# Mutating a minibinder against the lipoprotein Blc

The target is the outer membrane lipoprotein Blc from Methylophilaceae.

Target sequence: MKVKKIWLLALFLLCSCMGAPDNVKIVEGVDAKQYIGTWYEIARLDHSFERGLDNVTHHYELKEDGGIKVTNKGYNRKAEKWNTEDGNAYFLEEPNTDKTYIGKLKVSFFGQFYGAYNIIALDKVYYNYVMICGPNKDYLWILSRTPELTYPIKQHLVSQANELGFAIDQLIYVNQNPDIPNYEAGQHVIKKKSE

Starting binder: SEEEAERILKELVEAYNAYEELARRVVEAAESGDEEEAERLLAELREFRRELLAELEYFDRTVDRLPGRAYAIKLMIDILREQEAAE

Predicted complex (target, then binder):
Amino acid sequence: MKVKKIWLLALFLLCSCMGAPDNVKIVEGVDAKQYIGTWYEIARLDHSFERGLDNVTHHYELKEDGGIKVTNKGYNRKAEKWNTEDGNAYFLEEPNTDKTYIGKLKVSFFGQFYGAYNIIALDKVYYNYVMICGPNKDYLWILSRTPELTYPIKQHLVSQANELGFAIDQLIYVNQNPDIPNYEAGQHVIKKKSE
Amino acid sequence: SEEEAERILKELVEAYNAYEELARRVVEAAESGDEEEAERLLAELREFRRELLAELEYFDRTVDRLPGRAYAIKLMIDILREQEAAE
Repeated sequence: MKVKKIWLLALFLLCSCMGAPDNVKIVEGVDAKQYIGTWYEIARLDHSFERGLDNVTHHYELKEDGGIKVTNKGYNRKAEKWNTEDGNAYFLEEPNTDKTYIGKLKVSFFGQFYGAYNIIALDKVYYNYVMICGPNKDYLWILSRTPELTYPIKQHLVSQANELGFAIDQLIYVNQNPDIPNYEAGQHVIKKKSE
Repeated sequence: SEEEAERILKELVEAYNAYEELARRVVEAAESGDEEEAERLLAELREFRRELLAELEYFDRTVDRLPGRAYAIKLMIDILREQEAAE
């Protein structure tokens, strides 16, 4: 059919800023209240928007509309400055009846432009580690509640990424060192109610 | 100036969203069996992509003082390049 011919020619348009790489499985049963807070970036596949950054953290705050306020910080050693990037993330699907989410989100750091944020591994018991990918296999992050992951956990996550076809030989392992200039500027301040 | 760069980036994001709308129209025409419309829209889409990529890559090379907004620029370029390579 002529419709099938045109449809086949248009299939490349399914490559978008949204969605997930082929053959990754999105984590289900995500408790947003346990997911919020500060995450240290342990490893990444590098892109210009993070290149040269040390002490990278991703901070999440739950919003009343069900979305997540994102604050990312990182120290640019060459420029000798802390970078801060503010954004918003939203779960793409409504929560289940138990109020948990499918770990498929969209995130924006500028205007109304959103990219995919897919949770592909998560410590659902303690929420101590997570692995996230973007819309394709060039975008991967490993995050932790602590500045370092134990070697067995880190190797387990890297092995999973390898099995999924991510280029783990290109992973950048982030320097998480408190001995850097103006370290407090890289911390996330949580205002407490007084009294 | 930083204000001028932010204005240009907003315009590029708007252009990218227009590109995605045009892409949706191509898919809709293909699904409805309107081959002539789908082919016209696809040709328009390819030209739009070529121009948008050139603008995004120029902006990316010449405006590096907006590091916190580089995610949007890089992802737009990557997706458009991926579509170009796949066709």

All structures and binding outcomes here are computed predictions, not measurements.

## The aromatic patch and the target's N-terminal helix

The first mutant changes binder alanine 23 to isoleucine and alanine 72 to valine, and is predicted to weaken binding greatly. Ala72 rests against target Phe113, while Ala23 grazes target Leu13. The mutant cannot be placed reliably on the target, so perhaps one of these sites lacks room for a branched side chain.

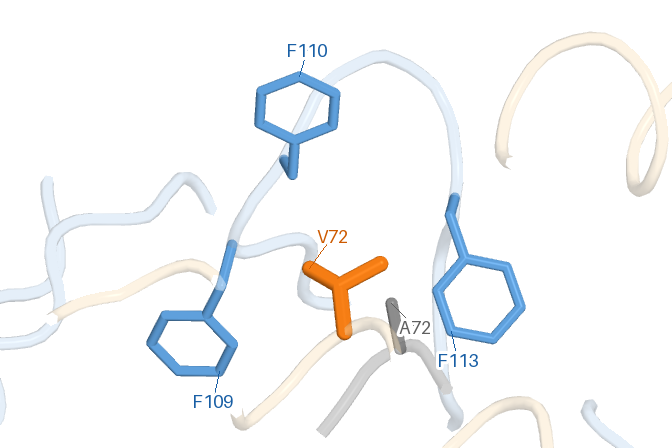
Alanine 72 to valine near target Phe109, Phe110 and Phe113, with the old side chain gray, the new orange and the target blue. Only one of the repeated predictions is pictured each time, with dashes for its possible hydrogen bonds; the text goes by what most predictions agree on, which may be fewer bonds.

Changing leucine 9 to methionine, valine 13 to isoleucine, glutamine 83 to glutamate and glutamate 87 to glutamine is expected to hurt badly. Positions 9 and 13 keep their aromatic partners, and Gln87 reaches target Leu9. However, Glu83 loses glutamine's hydrogen bond to the target Cys15 backbone, plausibly because a carboxylate cannot donate one. Binder Asp78 also approaches the like-charged target Asp138.

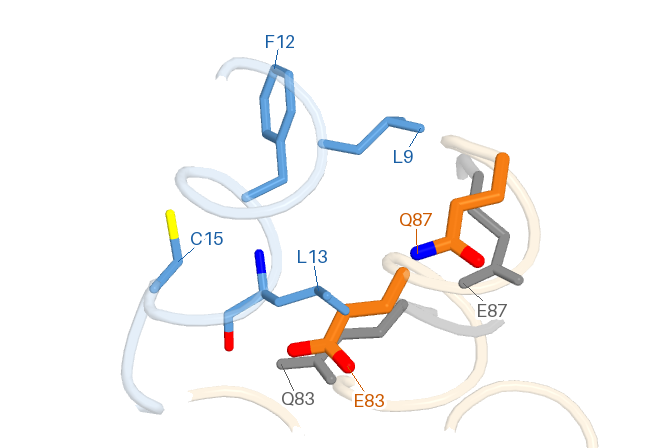
Glutamine 83 to glutamate and glutamate 87 to glutamine, near target Leu9, Leu13 and Cys15.

Glutamate 20 to glutamine with leucine 75 to valine is predicted to strengthen binding, and becomes the running best. Position 20 has no lasting contact either way. Val75 keeps target Phe113 but trades target Cys17, Pro135 and Tyr139 for Tyr114. The shorter side chain may let the binder settle differently: its Asp60 now hydrogen-bonds to target Ser48 and its Pro67 meets target Glu85, while Lys10 and Val13 leave target Phe110.

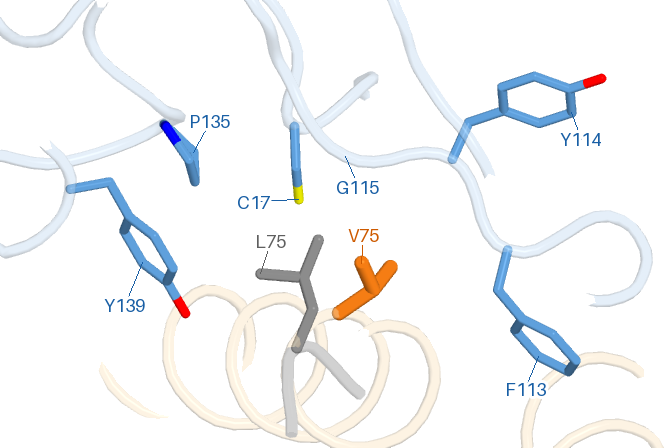
Leucine 75 to valine among target Cys17, Phe113, Tyr114, Pro135 and Tyr139.

Arginine 46 to asparagine with alanine 86 to leucine leaves predicted binding essentially unchanged, so neither is kept. Leu86 retains target Phe12 and adds target Leu9, which position 46 no longer brushes. Packing lost elsewhere, on target Leu13 and Leu14, may cancel the gain.

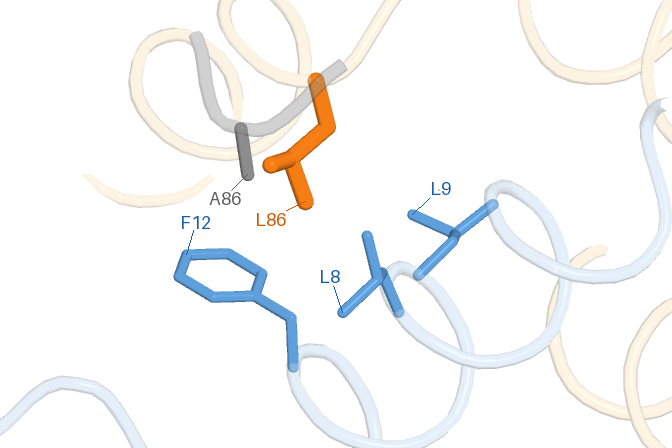
Alanine 86 to leucine beside target Leu8, Leu9 and Phe12.

## Around target Phe49 and Glu85

With proline 67 to lysine and lysine 74 to isoleucine, the design is less likely to bind, by the model. Lys67 touches target Asn83 as well as Glu85, but forms no salt bridge. Ile74 keeps target Phe49 and exchanges target His47 for Tyr139. Losing proline's rigidity at the start of the binder's third helix could contribute.

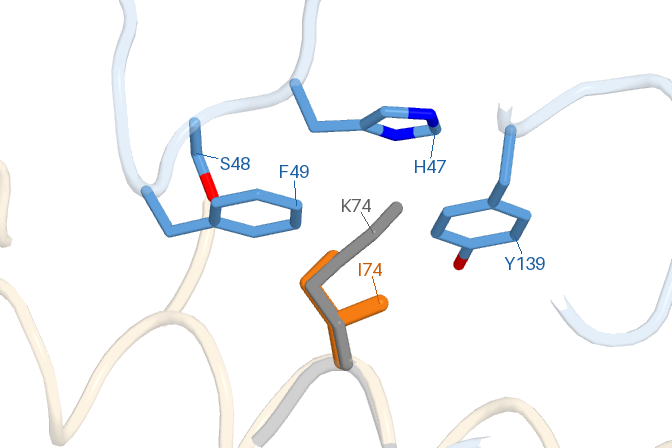
Lysine 74 to isoleucine near target His47, Phe49 and Tyr139.

Tyrosine 71 to arginine, paired with glutamate 87 to alanine, is predicted to weaken binding sharply. Tyr71 lies against target Phe49, Val107, Phe109 and Gly115. Arginine keeps both phenylalanines and forms a salt bridge with target Glu85, but the binder shifts and its Pro67 leaves that glutamate. Ala87 loses target Leu9. A charge pair may be poor compensation for a ring in such nonpolar surroundings.

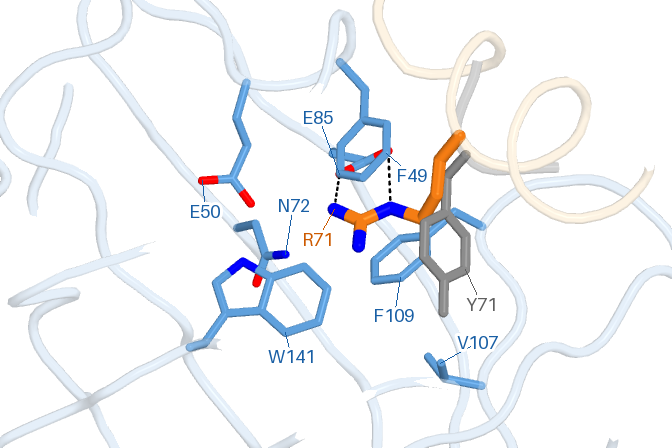
Tyrosine 71 to arginine among target Phe49, Glu85, Val107 and Phe109.

Next come aspartate 60 to glutamine and glycine 68 to methionine, together expected to hurt severely. Gln60 gives up the hydrogen bond to target Ser48. Met68 merely leans on target Glu85, where glycine made a backbone hydrogen bond. Having no side chain may be what lets the backbone approach so closely.

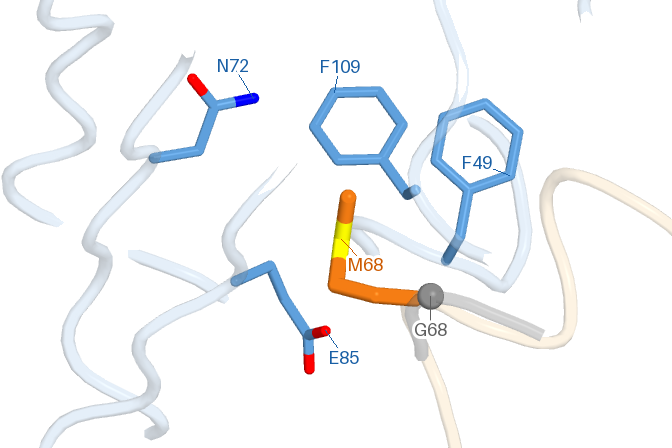
Glycine 68 to methionine near target Phe49, Glu85 and Phe109.

Tyrosine 71 to valine plus isoleucine 79 to phenylalanine makes the design far less likely to bind, by the model. No dependable arrangement of the complex emerges. Valine probably cannot fill the tyrosine's space beside target Phe49 and Phe109, and phenylalanine may crowd the spot where Ile79 meets target Cys17.

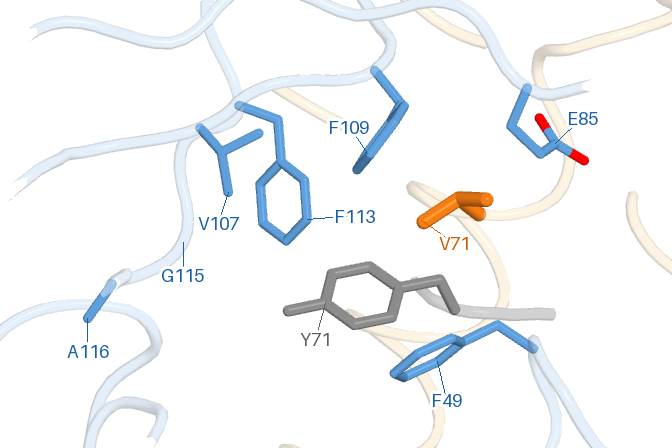
Tyrosine 71 to valine among target Phe49, Val107, Phe109 and Phe113.

Changing glutamate 31 to aspartate and alanine 70 to tyrosine is predicted to weaken binding. Asp31 still touches target Trp7, but Tyr70 loses alanine's contact with target Phe49. A methyl group seems to fit where a large ring does not.

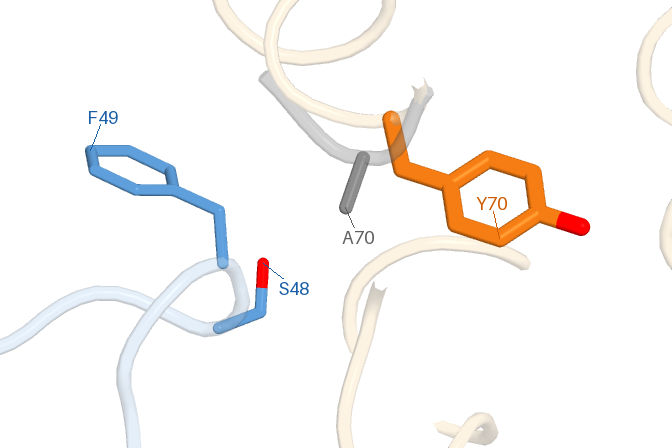
Alanine 70 to tyrosine beside target Ser48 and Phe49.

A mutant combining tyrosine 16 to histidine, glutamate 31 to aspartate, tyrosine 71 to tryptophan and glutamate 82 to lysine is expected to hurt greatly. His16 only skims target Phe113, where tyrosine packed, and Asp31 keeps target Trp7. The bulkier Trp71 leaves target Val107 and Gly115 for Ser108, Phe113 and Tyr114. Disturbed aromatic packing may outweigh Lys82's new salt bridge to target Asp138.

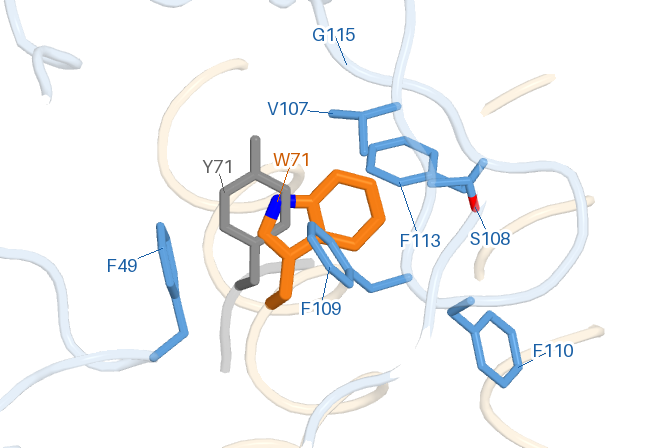
Tyrosine 71 to tryptophan among target Phe49, Ser108, Phe109 and Phe113.

## Target Phe110, Pro135 and their surroundings

Lysine 10 to glutamate with arginine 69 to glutamine is expected to help, and both join the running best. Gln69 stays on target Phe110, which binder Glu6, Glu10 and Val13 now also touch. Meanwhile, Tyr71 loses target Val107 and Gly115. Reduced positive charge may help the helices close around target Phe110, although similar contacts also appear in poorer mutants.

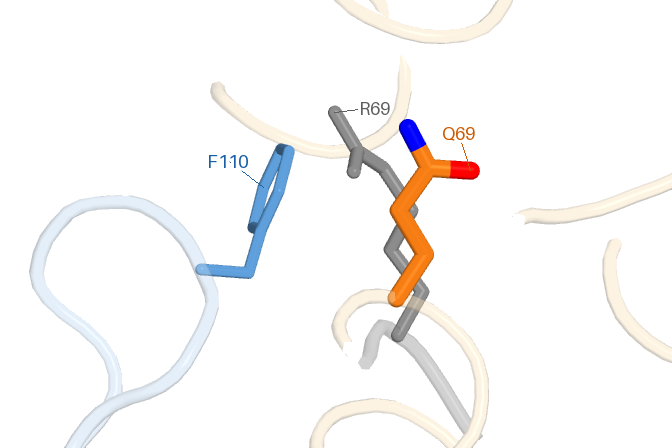
Arginine 69 to glutamine beside target Phe110.

Predicted binding holds about level with valine 63 to tyrosine and isoleucine 79 to valine, so the running best stands. Position 63 has no stable target contact before or after, and Val79 reaches target Pro135 just as the slightly larger isoleucine does.

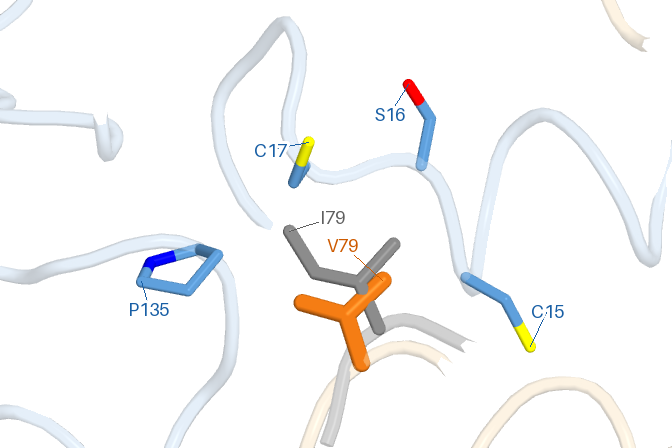
Isoleucine 79 to valine near target Cys15, Cys17 and Pro135.

Serine 32 to arginine, arginine 65 to lysine, leucine 66 to glycine and isoleucine 79 to valine make the design more likely to bind, by the model. All four are carried forward. Val79 keeps target Pro135, and the other three make no lasting target contact. Binder Ala30 gains a backbone hydrogen bond to target Trp7. Since Val79 looks neutral in the preceding mutant, the benefit may be indirect, perhaps from glycine relaxing the loop before the third helix.

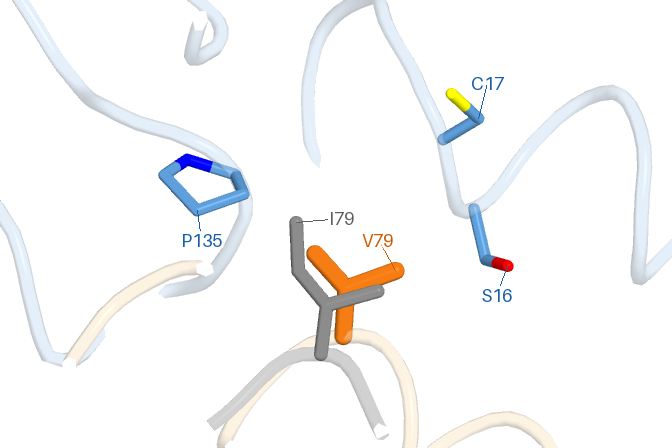
Isoleucine 79 to valine near target Ser16, Cys17 and Pro135.

Tyrosine 16 to glutamine, alanine 38 to leucine, proline 67 to tyrosine and valine 79 to phenylalanine are together predicted to weaken binding greatly. Gln16 loses target Phe113, and position 38 its faint touch on target Ile6. Tyr67 adds packing on target Phe49 and Phe109 and hydrogen bonds to target Asn72 and Glu85. Phe79 swaps target Pro135 for Cys15 and Cys17. The binder shifts and its Glu6, Glu10 and Val13 leave target Phe110, suggesting that the new contacts displace more useful ones.

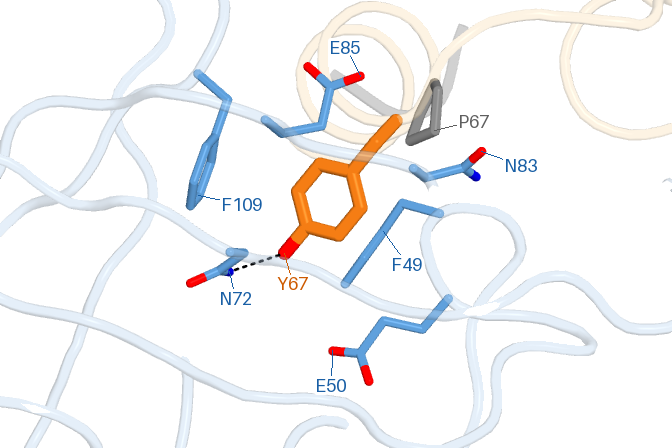
Proline 67 to tyrosine among target Phe49, Asn72, Glu85 and Phe109.

Valine 13 to isoleucine with glutamine 69 to arginine is expected to hurt. Position 13 still meets target Phe110, Gln112 and Phe113, and position 69 still meets target Phe110. The mutant adds bulk and positive charge, but its contacts do not explain the decline.

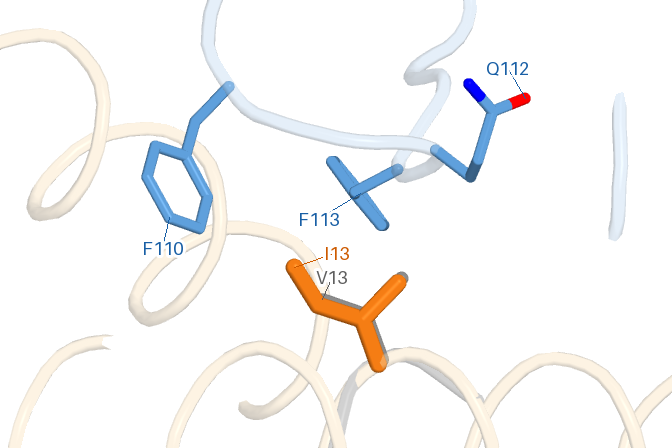
Valine 13 to isoleucine beside target Phe110, Gln112 and Phe113.

## The whole interface

The overall best design carries Glu10, Gln20, Arg32, Lys65, Gly66, Gln69, Val75 and Val79. By the model, it is far more likely to bind than the starting design, and its interface is predicted with confidence.

Final binder: SEEEAERILEELVEAYNAYQELARRVVEAAERGDEEEAERLLAELREFRRELLAELEYFDRTVDKGPGQAYAIKVMIDVLREQEAAE

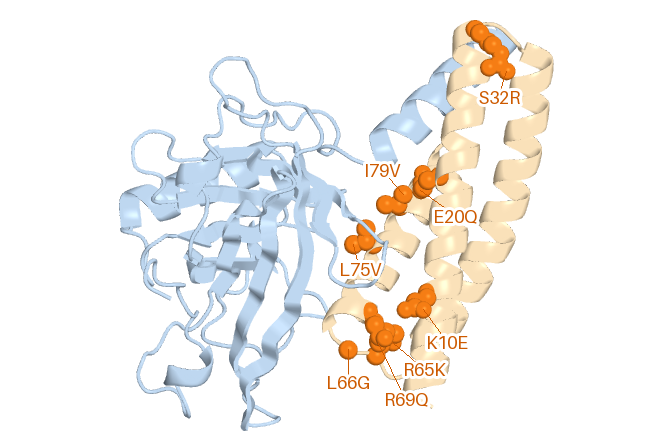
The final complex, with the target pale blue, the binder pale orange and changed side chains as orange spheres.

The predictions favor a close fit around the target's phenylalanines, though no mutation is tested alone. Binder Glu6, Leu9, Glu10, Val13 and neutral Gln69 surround target Phe110. Aromatic Tyr16 and nonpolar Ala72, Val75 and Met76 cover target Phe113. Tyrosine is preferred at position 71, against target Phe49 and Phe109, with small Ala70 beside it.

They also favor Pro67 and Gly68 at target Glu85, valine or isoleucine at position 79 against target Pro135, and a hydrogen-bonding glutamine at position 83 along the target's N-terminal helix. They disfavor mutants that enlarge binder positions 13, 67, 68, 70, 72 or 79, or replace Tyr16 or Tyr71, even when a new salt bridge or hydrogen bond comes in exchange.